# Side-chain changes in a minibinder against Bacillus shikimate kinase

The target was shikimate kinase from Bacillus, an enzyme that phosphorylates shikimate on the route to the aromatic amino acids.

Target sequence: MKSIYITGYMGVGKTTIGKALSKELHMEVVDTDQKIEEQKEKAIRYIFAEEGEMAFREYESEMLRSLPVQNVIMTTGGGIIEREENRKWMKENGTVVYLYCDPHVIAERLREDTTRPLFQKKDIDAFITKFESRRAYYEEADIHIDTTNKSVKQIMNELKQKINE

Starting binder sequence: MELSKEDLEKVLHTFFQKMIAYGPEKVNLKKIKELLREALIANGYSENADEYVEKYLDEAIESYAEYLR

A model of the two together, with the target as the first chain:
Amino acid sequence: MKSIYITGYMGVGKTTIGKALSKELHMEVVDTDQKIEEQKEKAIRYIFAEEGEMAFREYESEMLRSLPVQNVIMTTGGGIIEREENRKWMKENGTVVYLYCDPHVIAERLREDTTRPLFQKKDIDAFITKFESRRAYYEEADIHIDTTNKSVKQIMNELKQKINE
Amino acid sequence: MELSKEDLEKVLHTFFQKMIAYGPEKVNLKKIKELLREALIANGYSENADEYVEKYLDEAIESYAEYLR
């Protein structure tokens, strides 16, 4: 079975859906950000701070190309779609799934889950602006699932149907 | 000496806004420290700013990295 790339903005629930899909399809799930941290023996936040965003995006592209093109579900970082070569690679070598959620709903989830100041009302505009800057790239995906106000069970039913089409 | 959860949230919010205004793509570790210091001073912690920068640098780095990821 071709590998499956799960894309979407931060907080949309890629990890939860990836794990659920792994059980349904009997496929291994790996997280590209976690693999980068393991390979570099360094937390991603320090890669950004010490080496810069361009270095991280290069590591991200390299990791993506090193992973199997069959029988693996990959949960990807929110920014993996910013580079055209990553978008082309994923579409050419697997099935790309975009998990969409209304970014205002995501912001509320993140505020409720933690007391992070980034998700105060004043920070929401920057969060939405970043989402909108990425939206067209996410929408290049093969399968689009609107997760807004849906249970994991509902999302899985839709996803299984679209994968089998 | 620790900031309360609420006071730290105010400082990190100020830091985030300063990072956005500066241009997050231009930010490095030195700039993160500078912006965190400015955020602390803006919230009334000028006397202990250096100590608080050291103590809360990891949270500022996390805030920065989460926005870029």
């Amino acid at each position: 079975m071709k590998s499956i790339y799960i894309t979407g903005y931060m907080g949309v629930g890629k990890t939860t859906i990836g794990k659920a899909l792994s059980k349904e399809l009997h496929m291994e799930v790996v997280d590209t950000d976690q693999k980068i941290e393991e390979q570099k023996e360094k937390a991603i936040r320090y890669i950004f701070a010490e080496e810069g965003e361009m270095a991280f995006r290069e590591y991200e592209s390299e990791m993506l190309r090193s992973l199997p093109v069959q029988n693996v579900i990959m949960t990807t970082g929110g920014g993996i779609i910013e580079r055209e070569e990553n978008r082309k690679w994923m579409k050419e070598n697997g099935t790309v799934v975009y998990l969409y959620c209304d970014p205002h709903v995501i912001a509320e989830r993140l505020r409720e889950d933690t007391t992070r100041p980034l998700f105060q009302k004043k920070d929401i505009d920057a969060f939405i602006t970043k989402f909108e800057s990425r939206r067209a790239y996410y929408e290049e995906a093969d399968i689009h699932i609107d997760t807004t106000n849906k249970s994991v069970k509902q999302i899985m039913n839709e996803l299984k149907q679209k994968i089998n089409e | 000496m620790e900031l309360s959860k609420e006071d730290l949230e105010k400082v990190l919010h100020t830091f985030f806004q300063k990072m956005i205004a500066y241009g997050p793509e231009k930010v490095n570790l030195k700039k993160i420290k500078e912006l965190l210091r400015e955020a602390l001073i803006a919230n009334g912690y000028s006397e202990n700013a250096d100590e608080y920068v050291e103590k809360y640098l990891d949270e500022a780095i996390e805030s920065y990295a989460e926005y870029l990821r």

The site included a helical face of the target bearing Arg45, Tyr46, Phe48 and Ala49, loops around Met10, Gly79 and Arg116, and a helical stretch from Lys122 to Arg134. The binder had 69 residues and three helices. All structures and outcomes below were computed rather than measured, and real binding may differ. Each mutant was made from, and compared with, the best design so far, termed the parent.

## L12I/A65V

Binder Leu12 in helix 1 had no stable target contact, while Ala65 in helix 3 rested against target Arg45 and Phe48. Introduced together, L12I/A65V compromised the predicted affinity. Ile12 reached target Leu118 and Val65 kept both partners, but binder Glu62 lost its salt bridge to Arg45. The branched valine may have crowded that arginine, although neither mutation was tested alone.

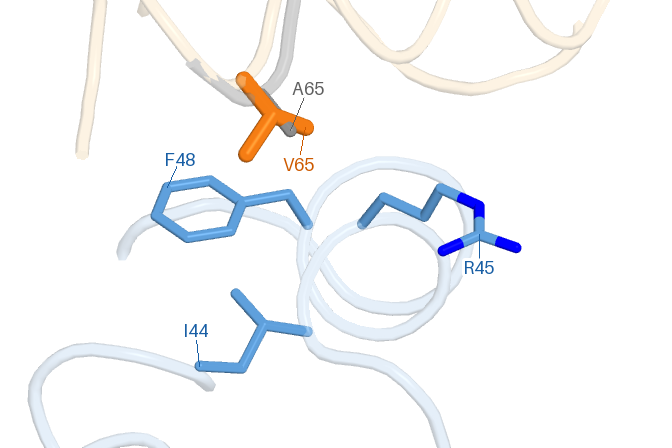
A65V beside target Ile44, Arg45 and Phe48, with the old side chain gray, the new one orange and target residues blue. Each close-up shows one of several predicted models, with close polar atoms joined by dashes; the discussion ignores those that don't recur across predictions.

## H13S

His13, in binder helix 1, lay against target Gln120 and Lys122 and hydrogen-bonded to Asp123. H13S stabilized the modelled complex, and the mutant became the parent. Serine gave up Lys122 but hydrogen-bonded to both Gln120 and Asp123, suggesting that a small hydroxyl fitted this polar patch better than a ring.

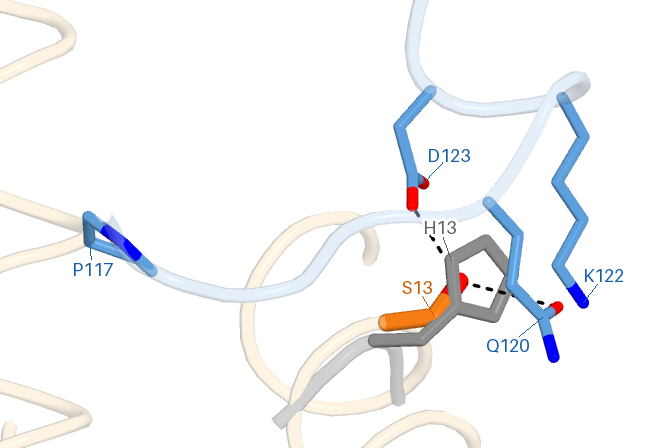
H13S with target Gln120, Lys122 and Asp123.

## Y67L

Binder Tyr67, late in helix 3, contacted target Ala126 and Lys130. With Y67L in place, the binder was expected to bind less well. Leucine touched only Lys130, and binder Asp58 lost its salt bridge to target Arg45. The shorter side chain apparently could not span the surface that the ring had covered.

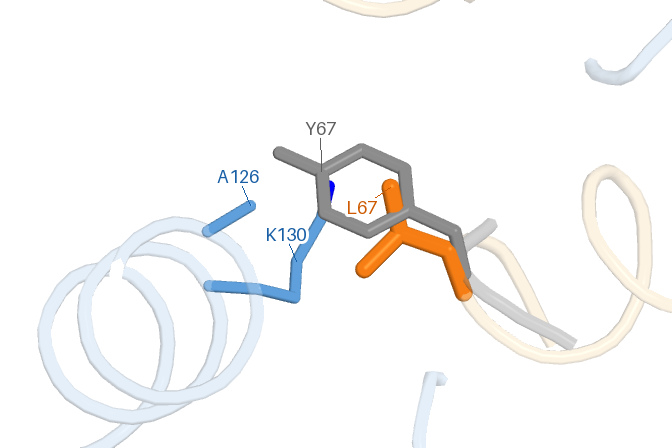
Y67L with target Ala126 and Lys130.

## L12H

L12H replaced binder Leu12, which had no persistent partner on the target, and gave a lower predicted affinity. Histidine found no partner either, so the contacts did not explain the loss.

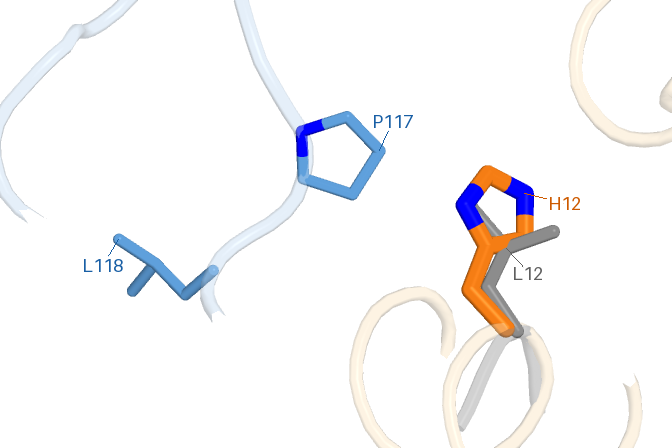
L12H near target Pro117 and Leu118.

## Y64M/Y67F

In binder helix 3, Tyr64 lay against target Phe48 and hydrogen-bonded to its backbone, while Tyr67 met target Ala126 and Lys130. Y64M/Y67F left the computed stability of the complex about unchanged, and the parent was retained. Met64 lost the hydrogen bond but touched target Phe48 and Ala49, and Phe67 kept both partners. Neither hydroxyl appeared essential, though opposing effects could have cancelled.

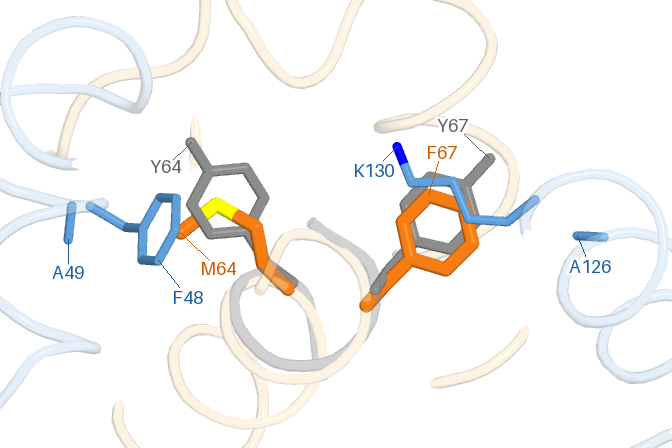
Y64M/Y67F with target Phe48, Ala49, Ala126 and Lys130.

## D58N

Asp58, in binder helix 3, formed a salt bridge with target Arg45 and a hydrogen bond with Tyr46. The D58N mutant was predicted to bind about as well as the parent and was not carried forward. The neutral amide kept only the hydrogen bond, implying that the charge added little.

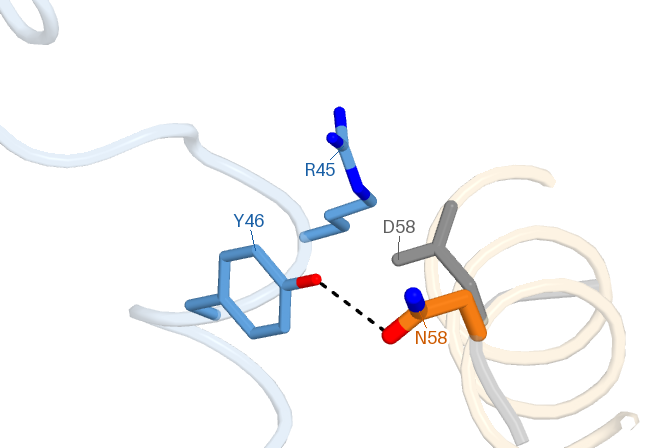
D58N with target Arg45 and Tyr46.

## L68V

Binder Leu68, at the end of helix 3, touched target Phe48 and Glu53, and its backbone hydrogen-bonded to target Arg57 and Arg134. L68V roughly conserved the predicted affinity and was not adopted. Valine lost Glu53 but preserved the Phe48 contact and both backbone bonds, which probably mattered more.

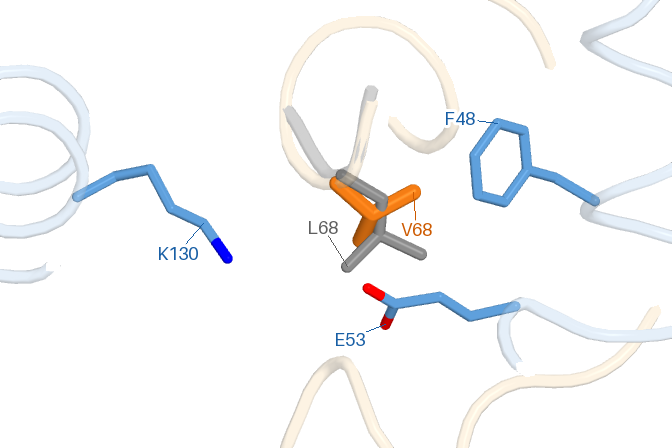
L68V with target Phe48, Glu53 and Lys130.

## F16V

Phe16, in binder helix 1, covered target Asp123 and Ala126. F16V destabilized the modelled complex. Valine held neither contact, and other losses included the hydrogen bond from binder Gln17 to Asp123. The large ring may therefore have helped to seat helix 1.

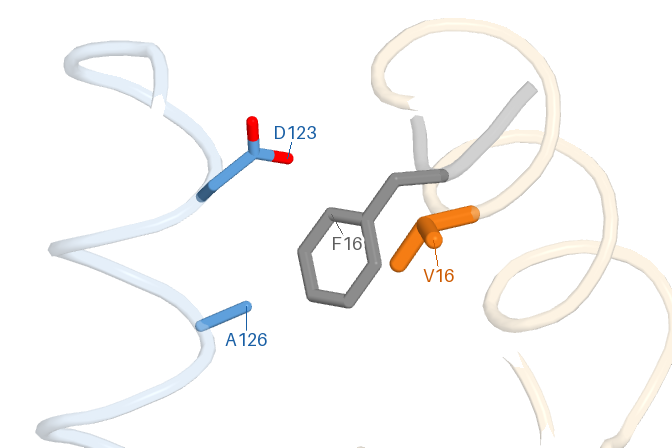
F16V with target Asp123 and Ala126.

## S13H/I61F

Binder Ser13 hydrogen-bonded to target Gln120 and Asp123, and Ile61 in helix 3 sat against target Arg45, Tyr46 and Ala49. With S13H/I61F, the binder was expected to bind far worse. His13 exchanged Gln120 for target Lys122, whereas Phe61 kept the same neighbours. Reversing the earlier serine gain probably contributed, and the bulky ring may have added strain.

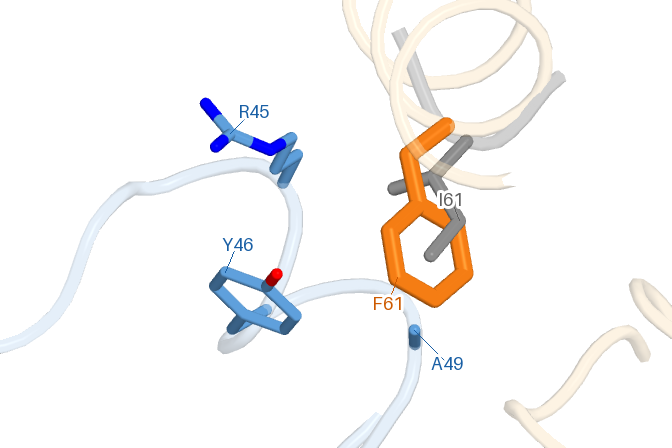
I61F with target Arg45, Tyr46 and Ala49.

## S13H/E66Y

Here the replacement of Ser13, the partner of target Gln120 and Asp123, accompanied that of binder Glu66 in helix 3, which touched target Met10 and formed a salt bridge with Arg116. S13H/E66Y reduced the predicted affinity. His13 no longer hydrogen-bonded to Gln120, and Tyr66 lay against target Met10 and Leu110 without engaging Arg116. Either change could have been responsible.

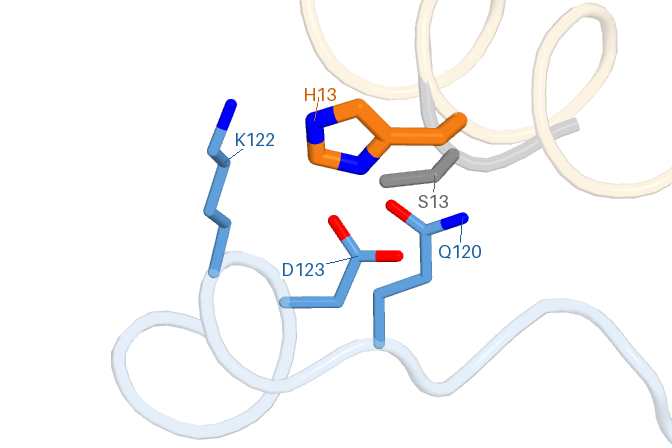
S13H with target Gln120, Lys122 and Asp123.

## Q17N/Y64W

Gln17 in binder helix 1 hydrogen-bonded to target Asp123, and binder Tyr64 engaged target Phe48. Q17N/Y64W greatly destabilized the predicted complex. Asn17 only grazed target Lys122, Trp64 found no stable contact, and binder Phe16 lost both its partners. The amide may have been too short and the indole too large, but their effects were not separated.

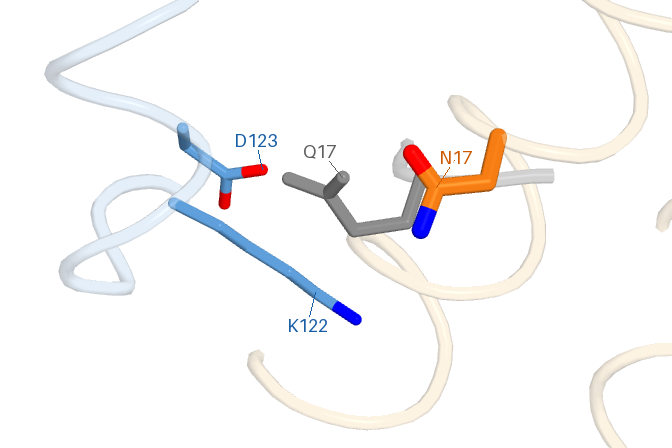
Q17N with target Lys122 and Asp123.

## Y67D/L68Y

Binder Tyr67 rested on target Ala126 and Lys130, while Leu68 met target Phe48 and Glu53 and, through its backbone, Arg57 and Arg134. With Y67D/L68Y in place, predicted binding was far weaker. The mutant could not be placed reliably, so no contacts could be assigned. Replacing a packing ring with a charge while enlarging its neighbour plausibly disrupted the fit of the helix end.

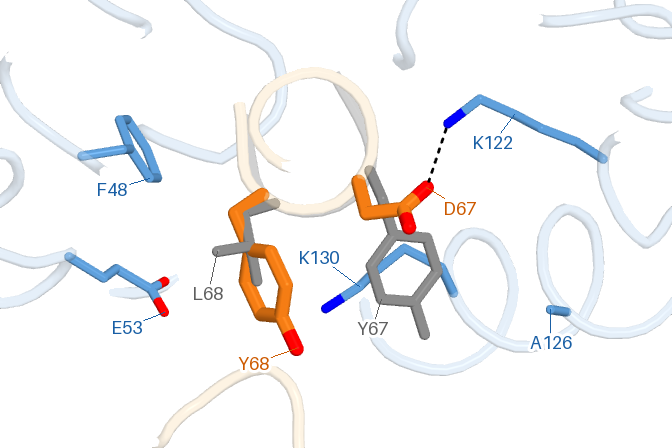
Y67D/L68Y with target Phe48, Glu53, Ala126 and Lys130.

## I61F

Binder Ile61, which contacted target Arg45, Tyr46 and Ala49, was next mutated alone. I61F severely compromised the predicted affinity. The ring met target Phe48 in place of Tyr46, while binder Tyr64 lost its packing against Phe48 and binder Phe16 lost target Ala126. Phenylalanine was thus sufficient for a large loss, perhaps because its rigid bulk shifted the binder.

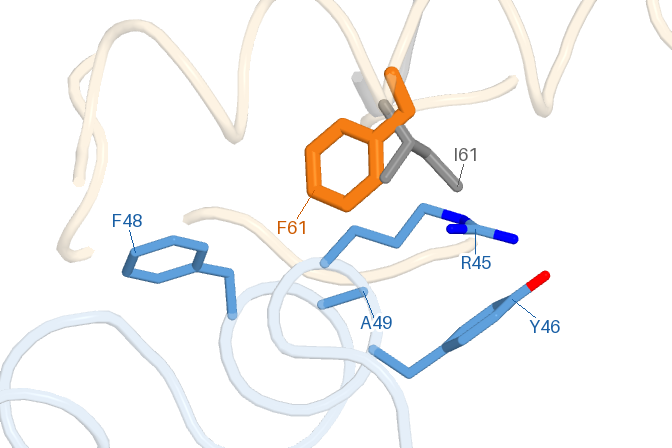
I61F with target Arg45, Tyr46, Phe48 and Ala49.

## Y64Q/E66Q

Binder Tyr64 packed against and hydrogen-bonded to target Phe48, and Glu66 touched target Met10 and paired with Arg116. Y64Q/E66Q stabilized the modelled complex, and both mutations entered the parent. Gln64 merely brushed target Phe48 and Ala49, and Gln66 lay against Met10 and Arg116 without a salt bridge. In helix 1, binder Glu9 reached target Phe119 and binder Gln17 bonded to the backbone of target Lys122. A small resettling may have outweighed the local losses, but neither mutation could be credited alone.

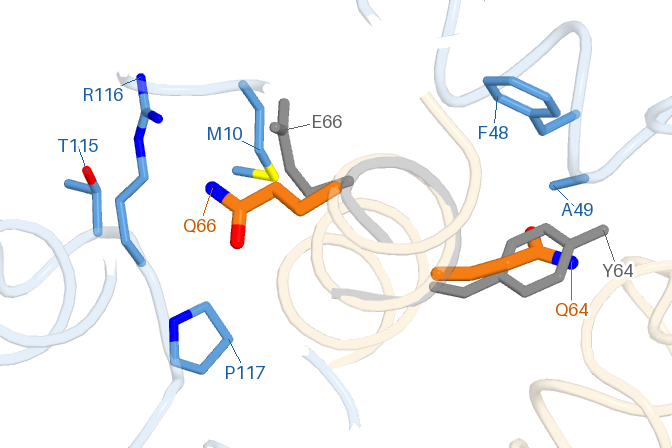
Y64Q/E66Q with target Met10, Phe48, Ala49 and Arg116.

## S63F

Ser63, in binder helix 3, made only marginal contact with target Pro117. With S63F, the binder was expected to bind about the same, and the parent was kept. The ring reached target Pro117, Phe119, Asp123 and Phe127, and helix 1 gained contacts, although binder Gln17 lost its bond to target Lys122. The added contacts brought no evident net benefit.

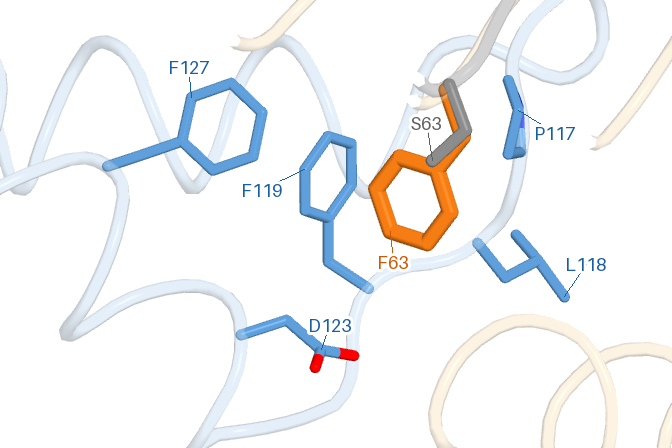
S63F with target Pro117, Phe119, Asp123 and Phe127.

## I61M

Binder Ile61 still sat against target Arg45, Tyr46 and Ala49. Introducing I61M improved the predicted affinity, and this mutant became the parent. Methionine kept those partners; binder Ser13 regained its bond to target Gln120 and binder Ile20 its contact with target Ala126, although some packing was lost elsewhere. A flexible, unbranched chain probably adapted to this surface better than isoleucine or phenylalanine.

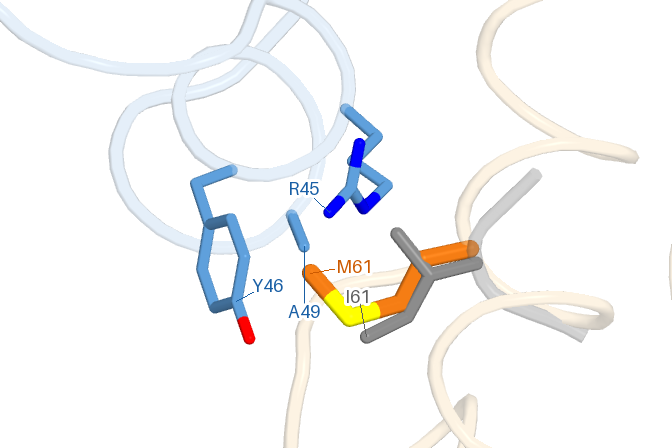
I61M with target Arg45, Tyr46 and Ala49.

## Q64E

Binder Gln64 lightly touched target Phe48 and Ala49. Q64E destabilized the computed complex. Glutamate made the same faint contacts, which left the result unexplained, although a negative charge may have been unfavorable near a target helix carrying Glu50 and Glu53.

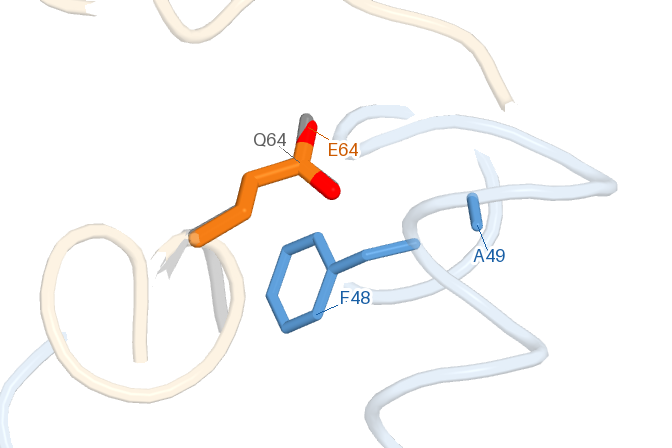
Q64E with target Phe48 and Ala49.

## M61F/Q64N

Binder Met61 contacted target Arg45, Tyr46 and Ala49, and Gln64 skimmed target Phe48 and Ala49. With M61F/Q64N in place, the binder was predicted to bind far worse. Phe61 kept the same partners, Asn64 grazed only Phe48, and binder Leu29 in helix 2 lost its packing against Ala49. The result matched the other Phe61 mutants, though Asn64 may also have contributed.

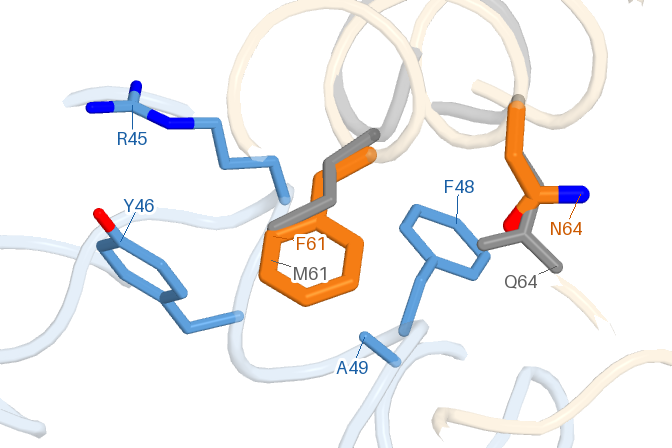
M61F/Q64N with target Arg45, Tyr46, Phe48 and Ala49.

## The resulting design and the preferences of the target

The best design carried H13S/I61M/Y64Q/E66Q. It was predicted to bind far better than the starting binder, with a confidently modelled interface.

Final binder sequence: MELSKEDLEKVLSTFFQKMIAYGPEKVNLKKIKELLREALIANGYSENADEYVEKYLDEAMESQAQYLR

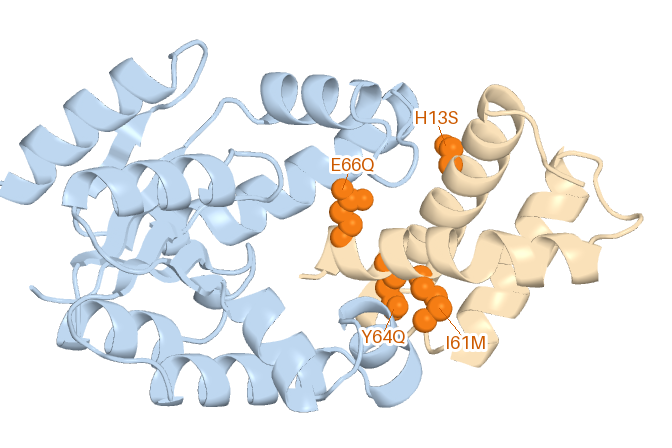
The final complex, with the target pale blue, the binder pale orange and side chains that differ from the start as orange spheres.

Binder helix 3 carried much of the interface. Against the target face from Arg45 to Ala49, the predictions favored flexible methionine at position 61 and, less certainly, small alanine at 65. Neutral glutamines at 64 and 66 were favored as a pair, as was an aromatic ring at 67 across target Ala126 and Lys130. On helix 1, they favored a small hydrogen-bonding serine at 13 and a large ring at 16 beside target Asp123, with leucine retained at 12 and probably glutamine at 17. Binder Leu29 and Ile32 met target Ala49, and binder Arg69 paired with target Asp33, but these positions were not varied.

The predictions argued most strongly against phenylalanine at binder position 61, and also against smaller aliphatic residues at 16 or 67, a negative charge at 64, and the pairs Q17N/Y64W and Y67D/L68Y. Asparagine at 58, phenylalanine at 63 and valine at 68 were tolerated without gain. Overall, predicted binding seemed to depend more on side chains of fitting size and shape than on keeping every salt bridge or adding contacts.